The target is the tail assembly chaperone of Gilsonvirus, possibly one domain of it; proteins of this family help bacteriophage tails assemble. The binder is an 82-residue minibinder built from three helices. Every structure and every binding effect described here is a computer prediction, not a measurement, and may be mistaken.

Target sequence: MVEITAEQEKQSRDFVKAATLLAVHVHAVNEAIALNDMDLLKGSVEFGTEFSQKILAQVPEDIQMEVMLEVLAGAMGL

Starting binder sequence: SSDEYEARYQRVMAEASQGGLSEEEKEQLIIEALRILSDQIYELIKKAKEAMAKGDKEKADEYVQKLARAALRHIFLGQLLQ

Predicted starting complex, target first:
Amino acid sequence: MVEITAEQEKQSRDFVKAATLLAVHVHAVNEAIALNDMDLLKGSVEFGTEFSQKILAQVPEDIQMEVMLEVLAGAMGL
Amino acid sequence: SSDEYEARYQRVMAEASQGGLSEEEKEQLIIEALRILSDQIYELIKKAKEAMAKGDKEKADEYVQKLARAALRHIFLGQLLQ
Repeated sequence: MVEITAEQEKQSRDFVKAATLLAVHVHAVNEAIALNDMDLLKGSVEFGTEFSQKILAQVPEDIQMEVMLEVLAGAMGL
Repeated sequence: SSDEYEARYQRVMAEASQGGLSEEEKEQLIIEALRILSDQIYELIKKAKEAMAKGDKEKADEYVQKLARAALRHIFLGQLLQ
């Protein structure tokens, strides 16, 4: 059994806070999709760069690389 | 459920990886994947918060790990639309 330290608890709270900000960005992207507005969709993705950076910084780098390679393989047929 | 969204996501991405698709067909599959990931993210945030409120550390950690993967997928797929 692994005890959660005060530092691990802070990291979990920081991740949930970042995930809440992510939910706002995800909602904006969904609204652009529902409106079938590709310009708004691309703008919403670009505007979310700050939230993306905050979320990426909280995830271990090896997990970030694993997911990036998974998405590229799927989306590009690699 | 998150597992159902995961299965749907994997099917859409498998279809997107097929040869013979136009750029528009791939774009629409990426948009469908983003839609699925959005629902998965909403559910995982809810489940992580519920597990934390119950003090269920093991479940909270499980949902947070799944949420991190879903969020990264959404970010990376969004970048591919640029």

In the starting model, helices 2 and 3 of the binder do most of the work, against a largely helical and greasy face of the target. On helix 2, Ile31, Leu34 and Arg35 sit on the target's Ile33, Ile41 and Tyr42 reach its Val26, and Ile45 rests on its Ala19. Ser38 hydrogen-bonds to the target's Asn30. On helix 3, Leu72 and Phe76 cover a patch that includes the target's Val67, while Arg69 and Arg73 form salt bridges with its Glu66 and Glu70. Helix 1 adds a smaller contact: Met13 and Ser17 meet the target near Gly74. This starting design is the first reference.

## Ile45Lys/Arg73Thr/Ile75Leu

For binding to the target, Ile45Lys on helix 2 with Arg73Thr and Ile75Leu on helix 3 is predicted to be detrimental, so the reference stands. Ile45 lies on the target's Ala19, and Lys45 finds no lasting partner. Arg73 pairs with the target's Glu70 and covers its Val71; Thr73 only grazes Val67 and Val71. Leu75 actually gains neighbors, adding Leu22, His25 and Leu56 to Ser52. A likely reason for the loss is that the uncharged, shorter threonine cannot replace arginine's salt bridge, though the three changes are not separated.

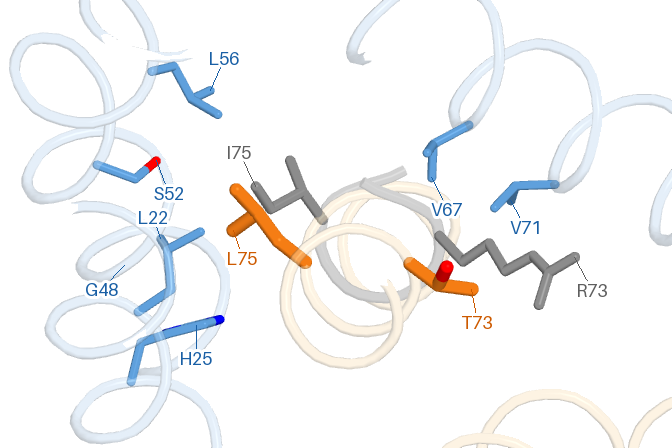
Close-up of Ile75Leu and Arg73Thr with the target's Leu22, His25, Gly48, Ser52, Leu56, Val67 and Val71; old side chains are gray, new ones orange and target residues blue. In every panel, a dashed line is a polar contact in that particular model; only those that persist from model to model count as bonds in the text.

## Arg11Ala/Tyr42Phe/His74Phe

Introducing Arg11Ala on helix 1, Tyr42Phe on helix 2 and His74Phe on helix 3 is predicted to raise binding to the target by a large margin, and this design becomes the reference. Position 11 has no lasting target contact before or after. Tyr42 touches the target's Val26, whereas Phe42 also reaches Ala23 and His27. Phe74 keeps the contacts His74 had with Val26 and Val29. Two less polar aromatic rings probably suit this greasy strip better, but the share owed to each substitution is unknown. Elsewhere, the binder's Lys49 gains a hydrogen bond to the target's Thr20.

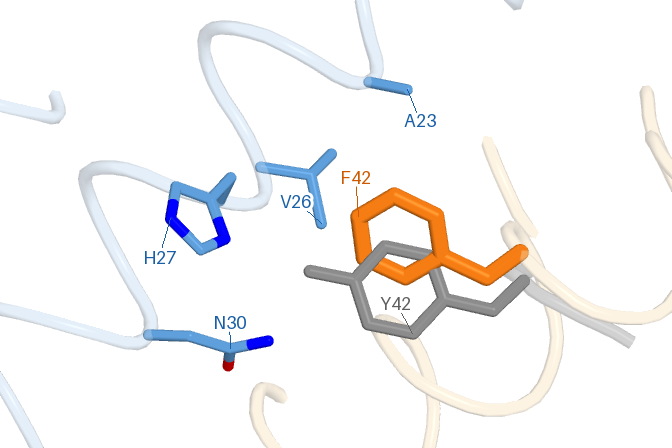
Close-up of Tyr42Phe with the target's Ala23, Val26, His27 and Asn30.

## Ile31Lys

Carrying Ile31Lys on helix 2, the binder is expected to attach to the target about as firmly as the reference, which is kept unchanged. Ile31 lies against the target's Ile33, Met38 and Leu41. Lys31 holds on to Ile33, gives up the other two and gains a hydrogen bond to Asn36. The new polar contact may roughly offset the lost greasy ones, which would suit a position near the edge of the hydrophobic patch.

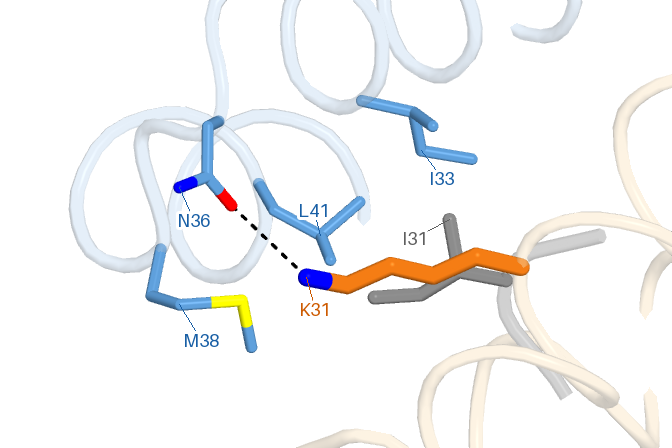
Close-up of Ile31Lys with the target's Ile33, Asn36, Met38 and Leu41.

## Ala71Met/Leu80Tyr

With Ala71Met and Leu80Tyr, both on helix 3, the binder is predicted to be much looser than the reference, which therefore stays. The direct contacts grow: Met71 reaches the target's Ala19, Leu22 and Ile55, where Ala71 made only slight contact with the last two, and Tyr80 adds Val71 and Met76 to the Leu72 that Leu80 already touched. Against that, the binder's Arg69 loses its salt bridge with the target's Glu70. That lost charge pairing may contribute, but it hardly accounts for so large a drop.

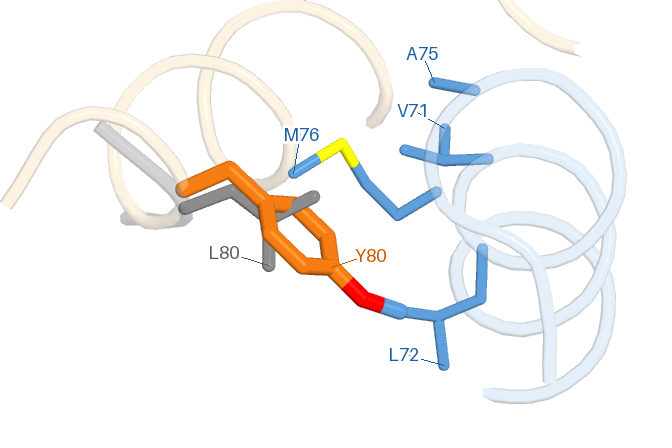
Close-up of Leu80Tyr with the target's Val71, Leu72, Ala75 and Met76.

## Ser38Leu/Val64Tyr

The variant with Ser38Leu on helix 2 and Val64Tyr on helix 3 shows strongly reduced predicted binding to the target, and the reference is retained. In the reference, Ser38 hydrogen-bonds to the target's Asn30, and Val64 nestles against Ser12 and Phe15. The model of the new complex is too uncertain to say where Leu38 or Tyr64 goes. Leucine cannot make a side-chain hydrogen bond to Asn30, which is a plausible part of the cost; the effect of the tyrosine remains open.

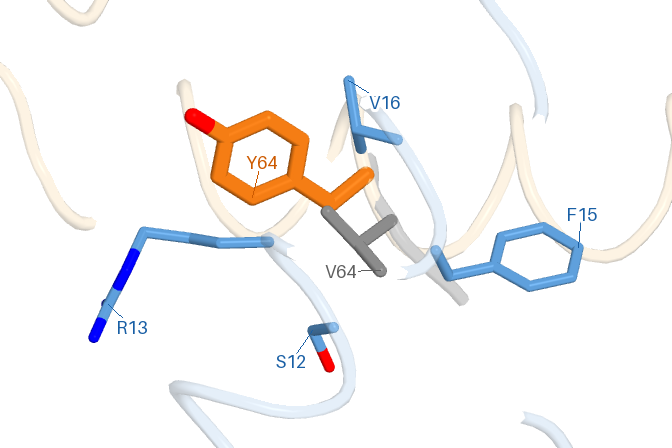
Close-up of Val64Tyr with the target's Ser12, Arg13, Phe15 and Val16.

## Ile31Val/Ala68Ile

Assuming the binder acquires Ile31Val on helix 2 and Ala68Ile on helix 3, its complex with the target is predicted to be more stable, and this design becomes the reference. Val31 is smaller than Ile31 and keeps only the target's Ile33, letting go of Met38 and Leu41. Ile68 keeps Ala68's contact with Phe15 and adds Val59. The larger greasy side chain at 68 is the likelier source of the gain, though the pair was not split.

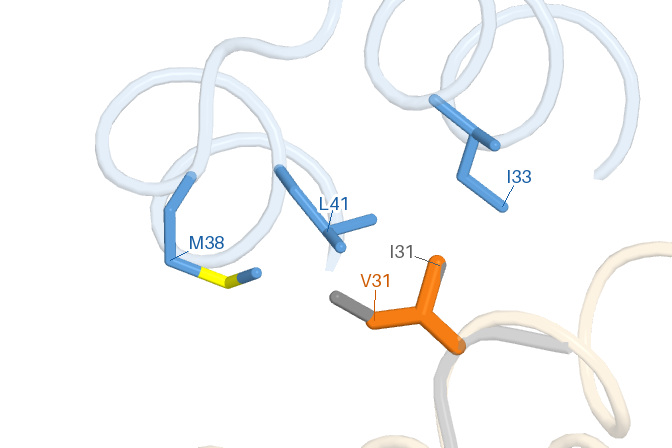
Close-up of Ile31Val with the target's Ile33, Met38 and Leu41.

## Val31Trp/Ser38Asp

For binding to the target, Val31Trp/Ser38Asp on helix 2 is predicted to be strongly detrimental, and the reference does not change. Trp31 touches more of the target than Val31 did, adding Val29 and Leu41 to Ile33. Asp38 keeps the hydrogen bond to Asn30 and also meets Val26. Yet neighboring binder residues let go: Glu27 leaves the target's Met38, Ile30 leaves Ala75 and Phe42 leaves Val26. The bulk of tryptophan may disturb this packing, although the aspartate could share the blame.

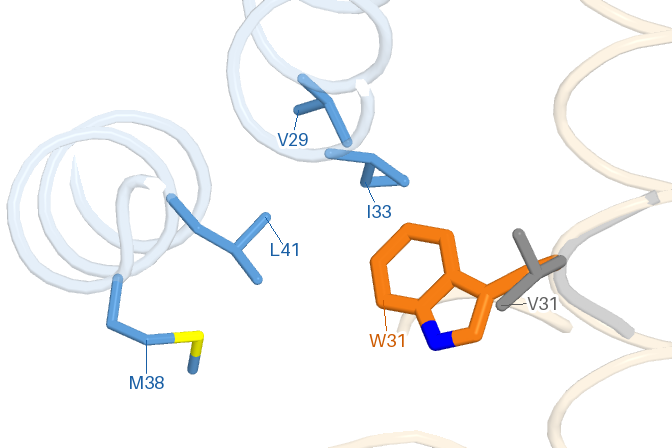
Close-up of Val31Trp with the target's Val29, Ile33, Met38 and Leu41.

## Asp61Glu/Leu67Val/Phe74Leu

Introducing Asp61Glu, Leu67Val and Phe74Leu, all on helix 3, is predicted to lower binding to the target sharply, so the reference is kept. There, Asp61 touches the target's Ile4, Leu67 fills in against Phe15 and Ala19, and Phe74 covers Val26 and Val29. The new complex is not modelled with enough confidence to read its contacts. Two of the changes trim greasy side chains, and reduced hydrophobic cover is a reasonable suspicion, no more.

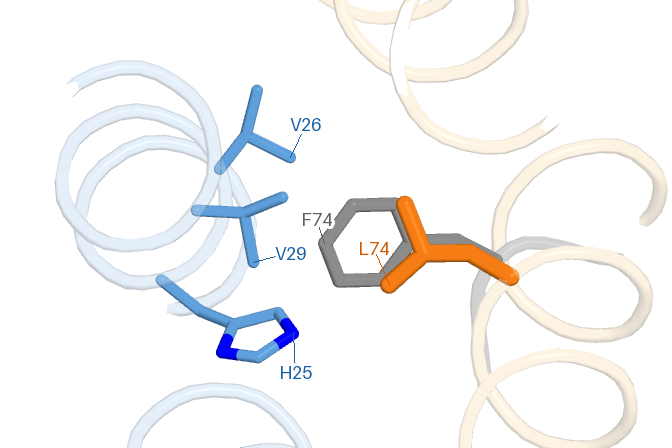
Close-up of Phe74Leu with the target's His25, Val26 and Val29.

## Gly78Glu

Carrying Gly78Glu near the end of helix 3, the binder is expected to attach to the target more firmly, and this design becomes the reference. Gly78, with no side chain, only brushes the target's Val45. Glu78 rests on Val45 and His25 and forms a hydrogen bond to His25. Because this is a single substitution, the predicted gain belongs to it: a polar, acidic side chain appears to suit a spot beside a histidine.

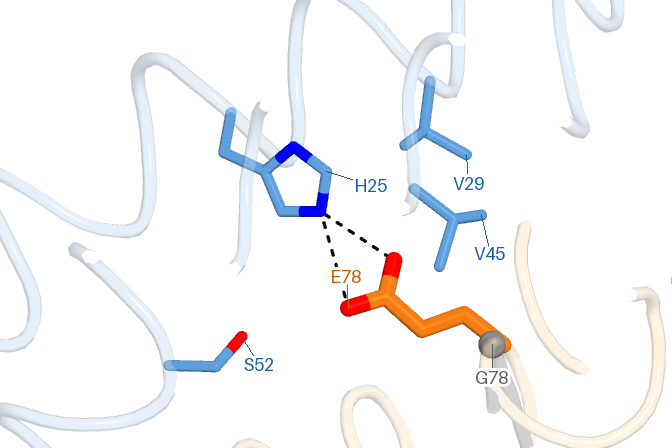
Close-up of Gly78Glu with the target's His25, Val29, Val45 and Ser52.

## Glu27Phe/Lys49Tyr/Ile68Ser

With Glu27Phe and Lys49Tyr on helix 2 and Ile68Ser on helix 3, the binder is predicted to be looser than the reference, which remains in place. Phe27 still covers the target's Met38, and Tyr49 keeps both the contact with Val16 and the hydrogen bond to Thr20 that Lys49 made. Ser68 holds Phe15 but loses Val59. The small, polar serine offers less greasy surface than isoleucine, which probably contributes to the loss.

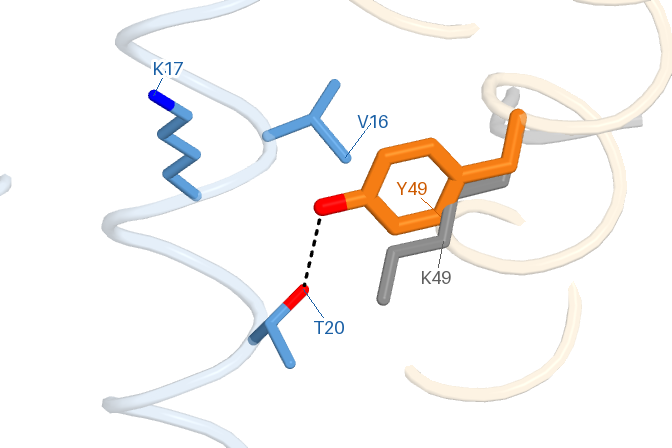
Close-up of Lys49Tyr with the target's Val16, Lys17 and Thr20.

## Ile45Glu/Glu78Asp

The variant with Ile45Glu on helix 2 and Glu78Asp on helix 3 shows reduced predicted binding to the target, and the reference holds. Glu45 exchanges the greasy contact with the target's Ala19 for contact and a hydrogen bond with Thr20. Asp78 keeps the hydrogen bond to His25 and adds one to Ser44, but no longer packs against His25. Added polar contacts evidently do not make up the difference; a charge at 45, where isoleucine meets an alanine, is a likely weakness.

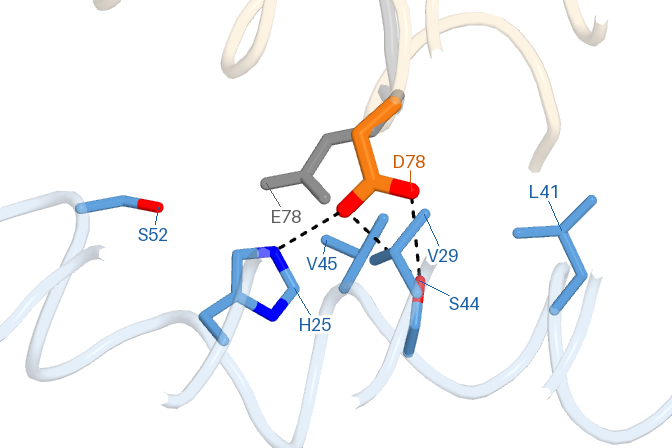
Close-up of Glu78Asp with the target's His25, Val29, Leu41, Ser44, Val45 and Ser52.

## Ser17Ala/Leu34Phe/Ile68Leu

Assuming the binder acquires Ser17Ala on helix 1, Leu34Phe on helix 2 and Ile68Leu on helix 3, its complex with the target is predicted to be less stable; the reference carries on. Ala17 preserves the hydrogen bond to the target's Gly74, as expected when it runs between the two backbones. Phe34 sits on Ile33, which Leu34 only skimmed, and Leu68 keeps Phe15 and Val59. The binder's Leu72 loses Ile63, but these contacts do not really explain the result.

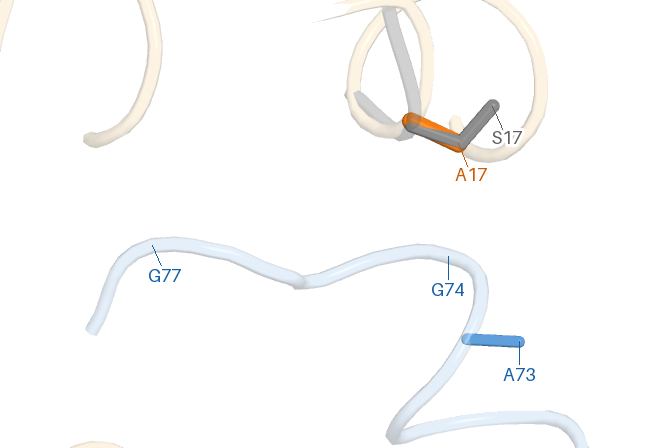
Close-up of Ser17Ala with the target's Ala73, Gly74 and Gly77.

## Arg69Ile/Glu78Phe/Leu81Trp

For binding to the target, Arg69Ile/Glu78Phe/Leu81Trp on helix 3 is predicted to be detrimental, leaving the reference as it was. Arg69 bridges the target's Glu66 and Glu70, while Ile69 makes only faint contact with Ile63 and Val67. Phe78 loses the hydrogen bond to His25 but spreads over His25, Val29, Leu41 and Val45. Trp81 adds Ile33 to Leu41. More greasy contact probably fails to repay the lost charge pairing with two glutamates, though the substitutions are not separated.

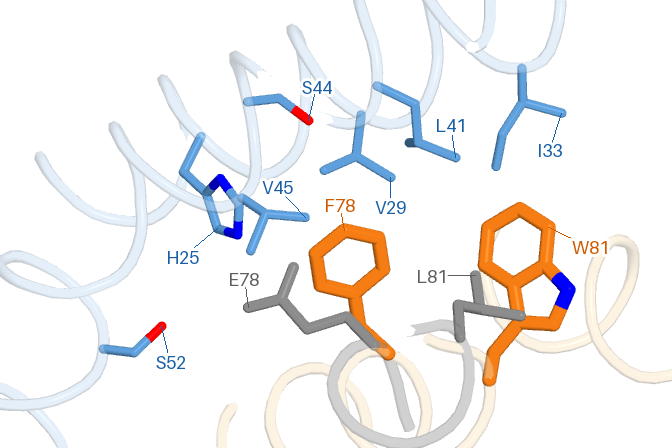
Close-up of Glu78Phe and Leu81Trp with the target's His25, Val29, Ile33, Leu41, Ser44, Val45 and Ser52.

## Phe42Thr/Asp61Tyr/Phe74Val

Introducing Phe42Thr on helix 2 with Asp61Tyr and Phe74Val on helix 3 is predicted to lower binding to the target greatly, and the reference stays put. Thr42 keeps a hydrogen bond to His27 but abandons Ala23 and Val26. Val74 retains Val26 and loses Val29. Tyr61 adds Gln8 to Ile4. Replacing two aromatic rings with small side chains strips greasy cover from the target's Val26 strip, the likeliest cause of the drop.

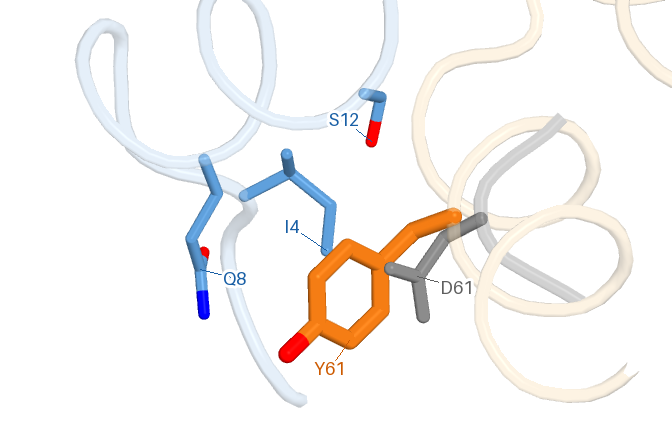
Close-up of Asp61Tyr with the target's Ile4, Gln8 and Ser12.

## Ile45Met

Carrying Ile45Met on helix 2, the binder is expected to attach to the target less firmly, and the reference is unchanged. Met45 keeps the target's Ala19 and even adds Ala23, while the binder's Phe42 loses His27. As a lone substitution, it pins the predicted loss on position 45. Methionine is greasy too, so polarity is not the issue here; its longer, more flexible chain may simply suit the site less well than compact isoleucine.

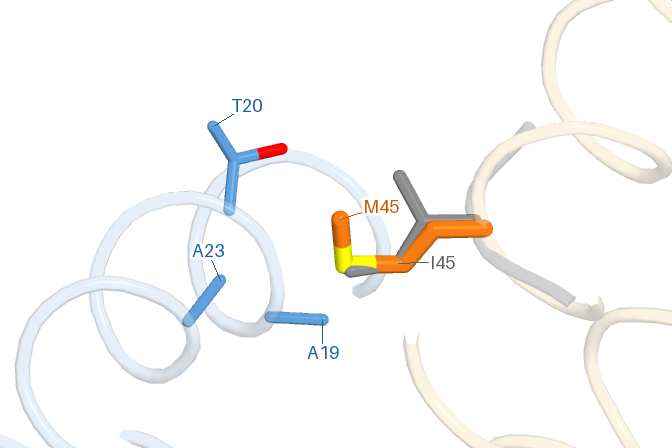
Close-up of Ile45Met with the target's Ala19, Thr20 and Ala23.

## Ala48Lys/Arg73Lys/Gln82Met

With Ala48Lys on helix 2, Arg73Lys on helix 3 and Gln82Met in the closing loop, the binder is predicted to be much looser than the reference, which stays. Lys48 grazes the target's Val16 just as Ala48 did. Lys73 touches Val67 and Val71 but loses the salt bridge to Glu70, despite keeping the positive charge. Met82 gains Lys42 and Glu46 beside Val45. Elsewhere, the binder's Ile45 leaves Ala19 and Lys49 leaves Val16 and Thr20. Those combined losses plausibly outweigh what Met82 gains.

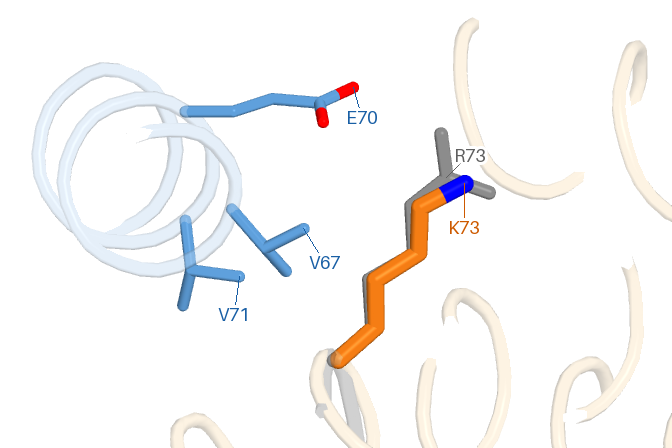
Close-up of Arg73Lys with the target's Val67, Glu70 and Val71.

## The best design and what the target wants

The best design overall is the one completed by Gly78Glu. It differs from the start by Arg11Ala, Ile31Val, Tyr42Phe, Ala68Ile, His74Phe and Gly78Glu, and is predicted to bind far better than the starting design.

Final binder sequence: SSDEYEARYQAVMAEASQGGLSEEEKEQLIVEALRILSDQIFELIKKAKEAMAKGDKEKADEYVQKLIRAALRFIFLEQLLQ

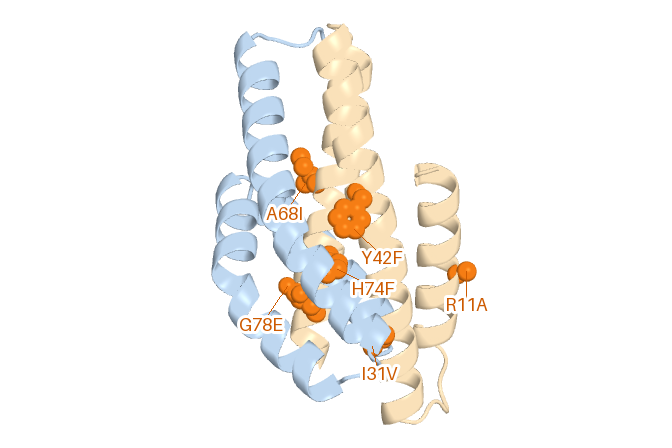
The whole final complex, with the target pale blue, the binder pale orange and the side chains that differ from the start shown as orange spheres.

The predictions favor a binder that lays greasy side chains along the target's helices and frames them with a few well-placed polar ones. Phenylalanine at 42 and 74 covers the strip around the target's Ala23, Val26 and Val29; smaller replacements there appear only in much weaker combinations. Position 45 wants isoleucine against Ala19: lysine, glutamate and methionine all accompany losses, and methionine does so alone. Isoleucine at 68, facing Phe15 and Val59, looks better than serine or leucine, though always in mixed company.

Among polar positions, glutamate at 78 beside His25 has the clearest support. Arginines at 69 and 73 answer the target's Glu66 and Glu70, and designs that replace either one fare worse, even with lysine at 73. Serine at 38, paired with Asn30, is also worth keeping. Position 31 is more forgiving, tolerating lysine and accepting valine, but tryptophan comes with a steep loss in its pair.

What to avoid, then, is charge at 45, loss of the rings at 42 and 74, and bulk added merely to touch more of the target. Several designs gain contacts and are still predicted to bind less well, so a longer list of neighbors is not, by itself, a better interface.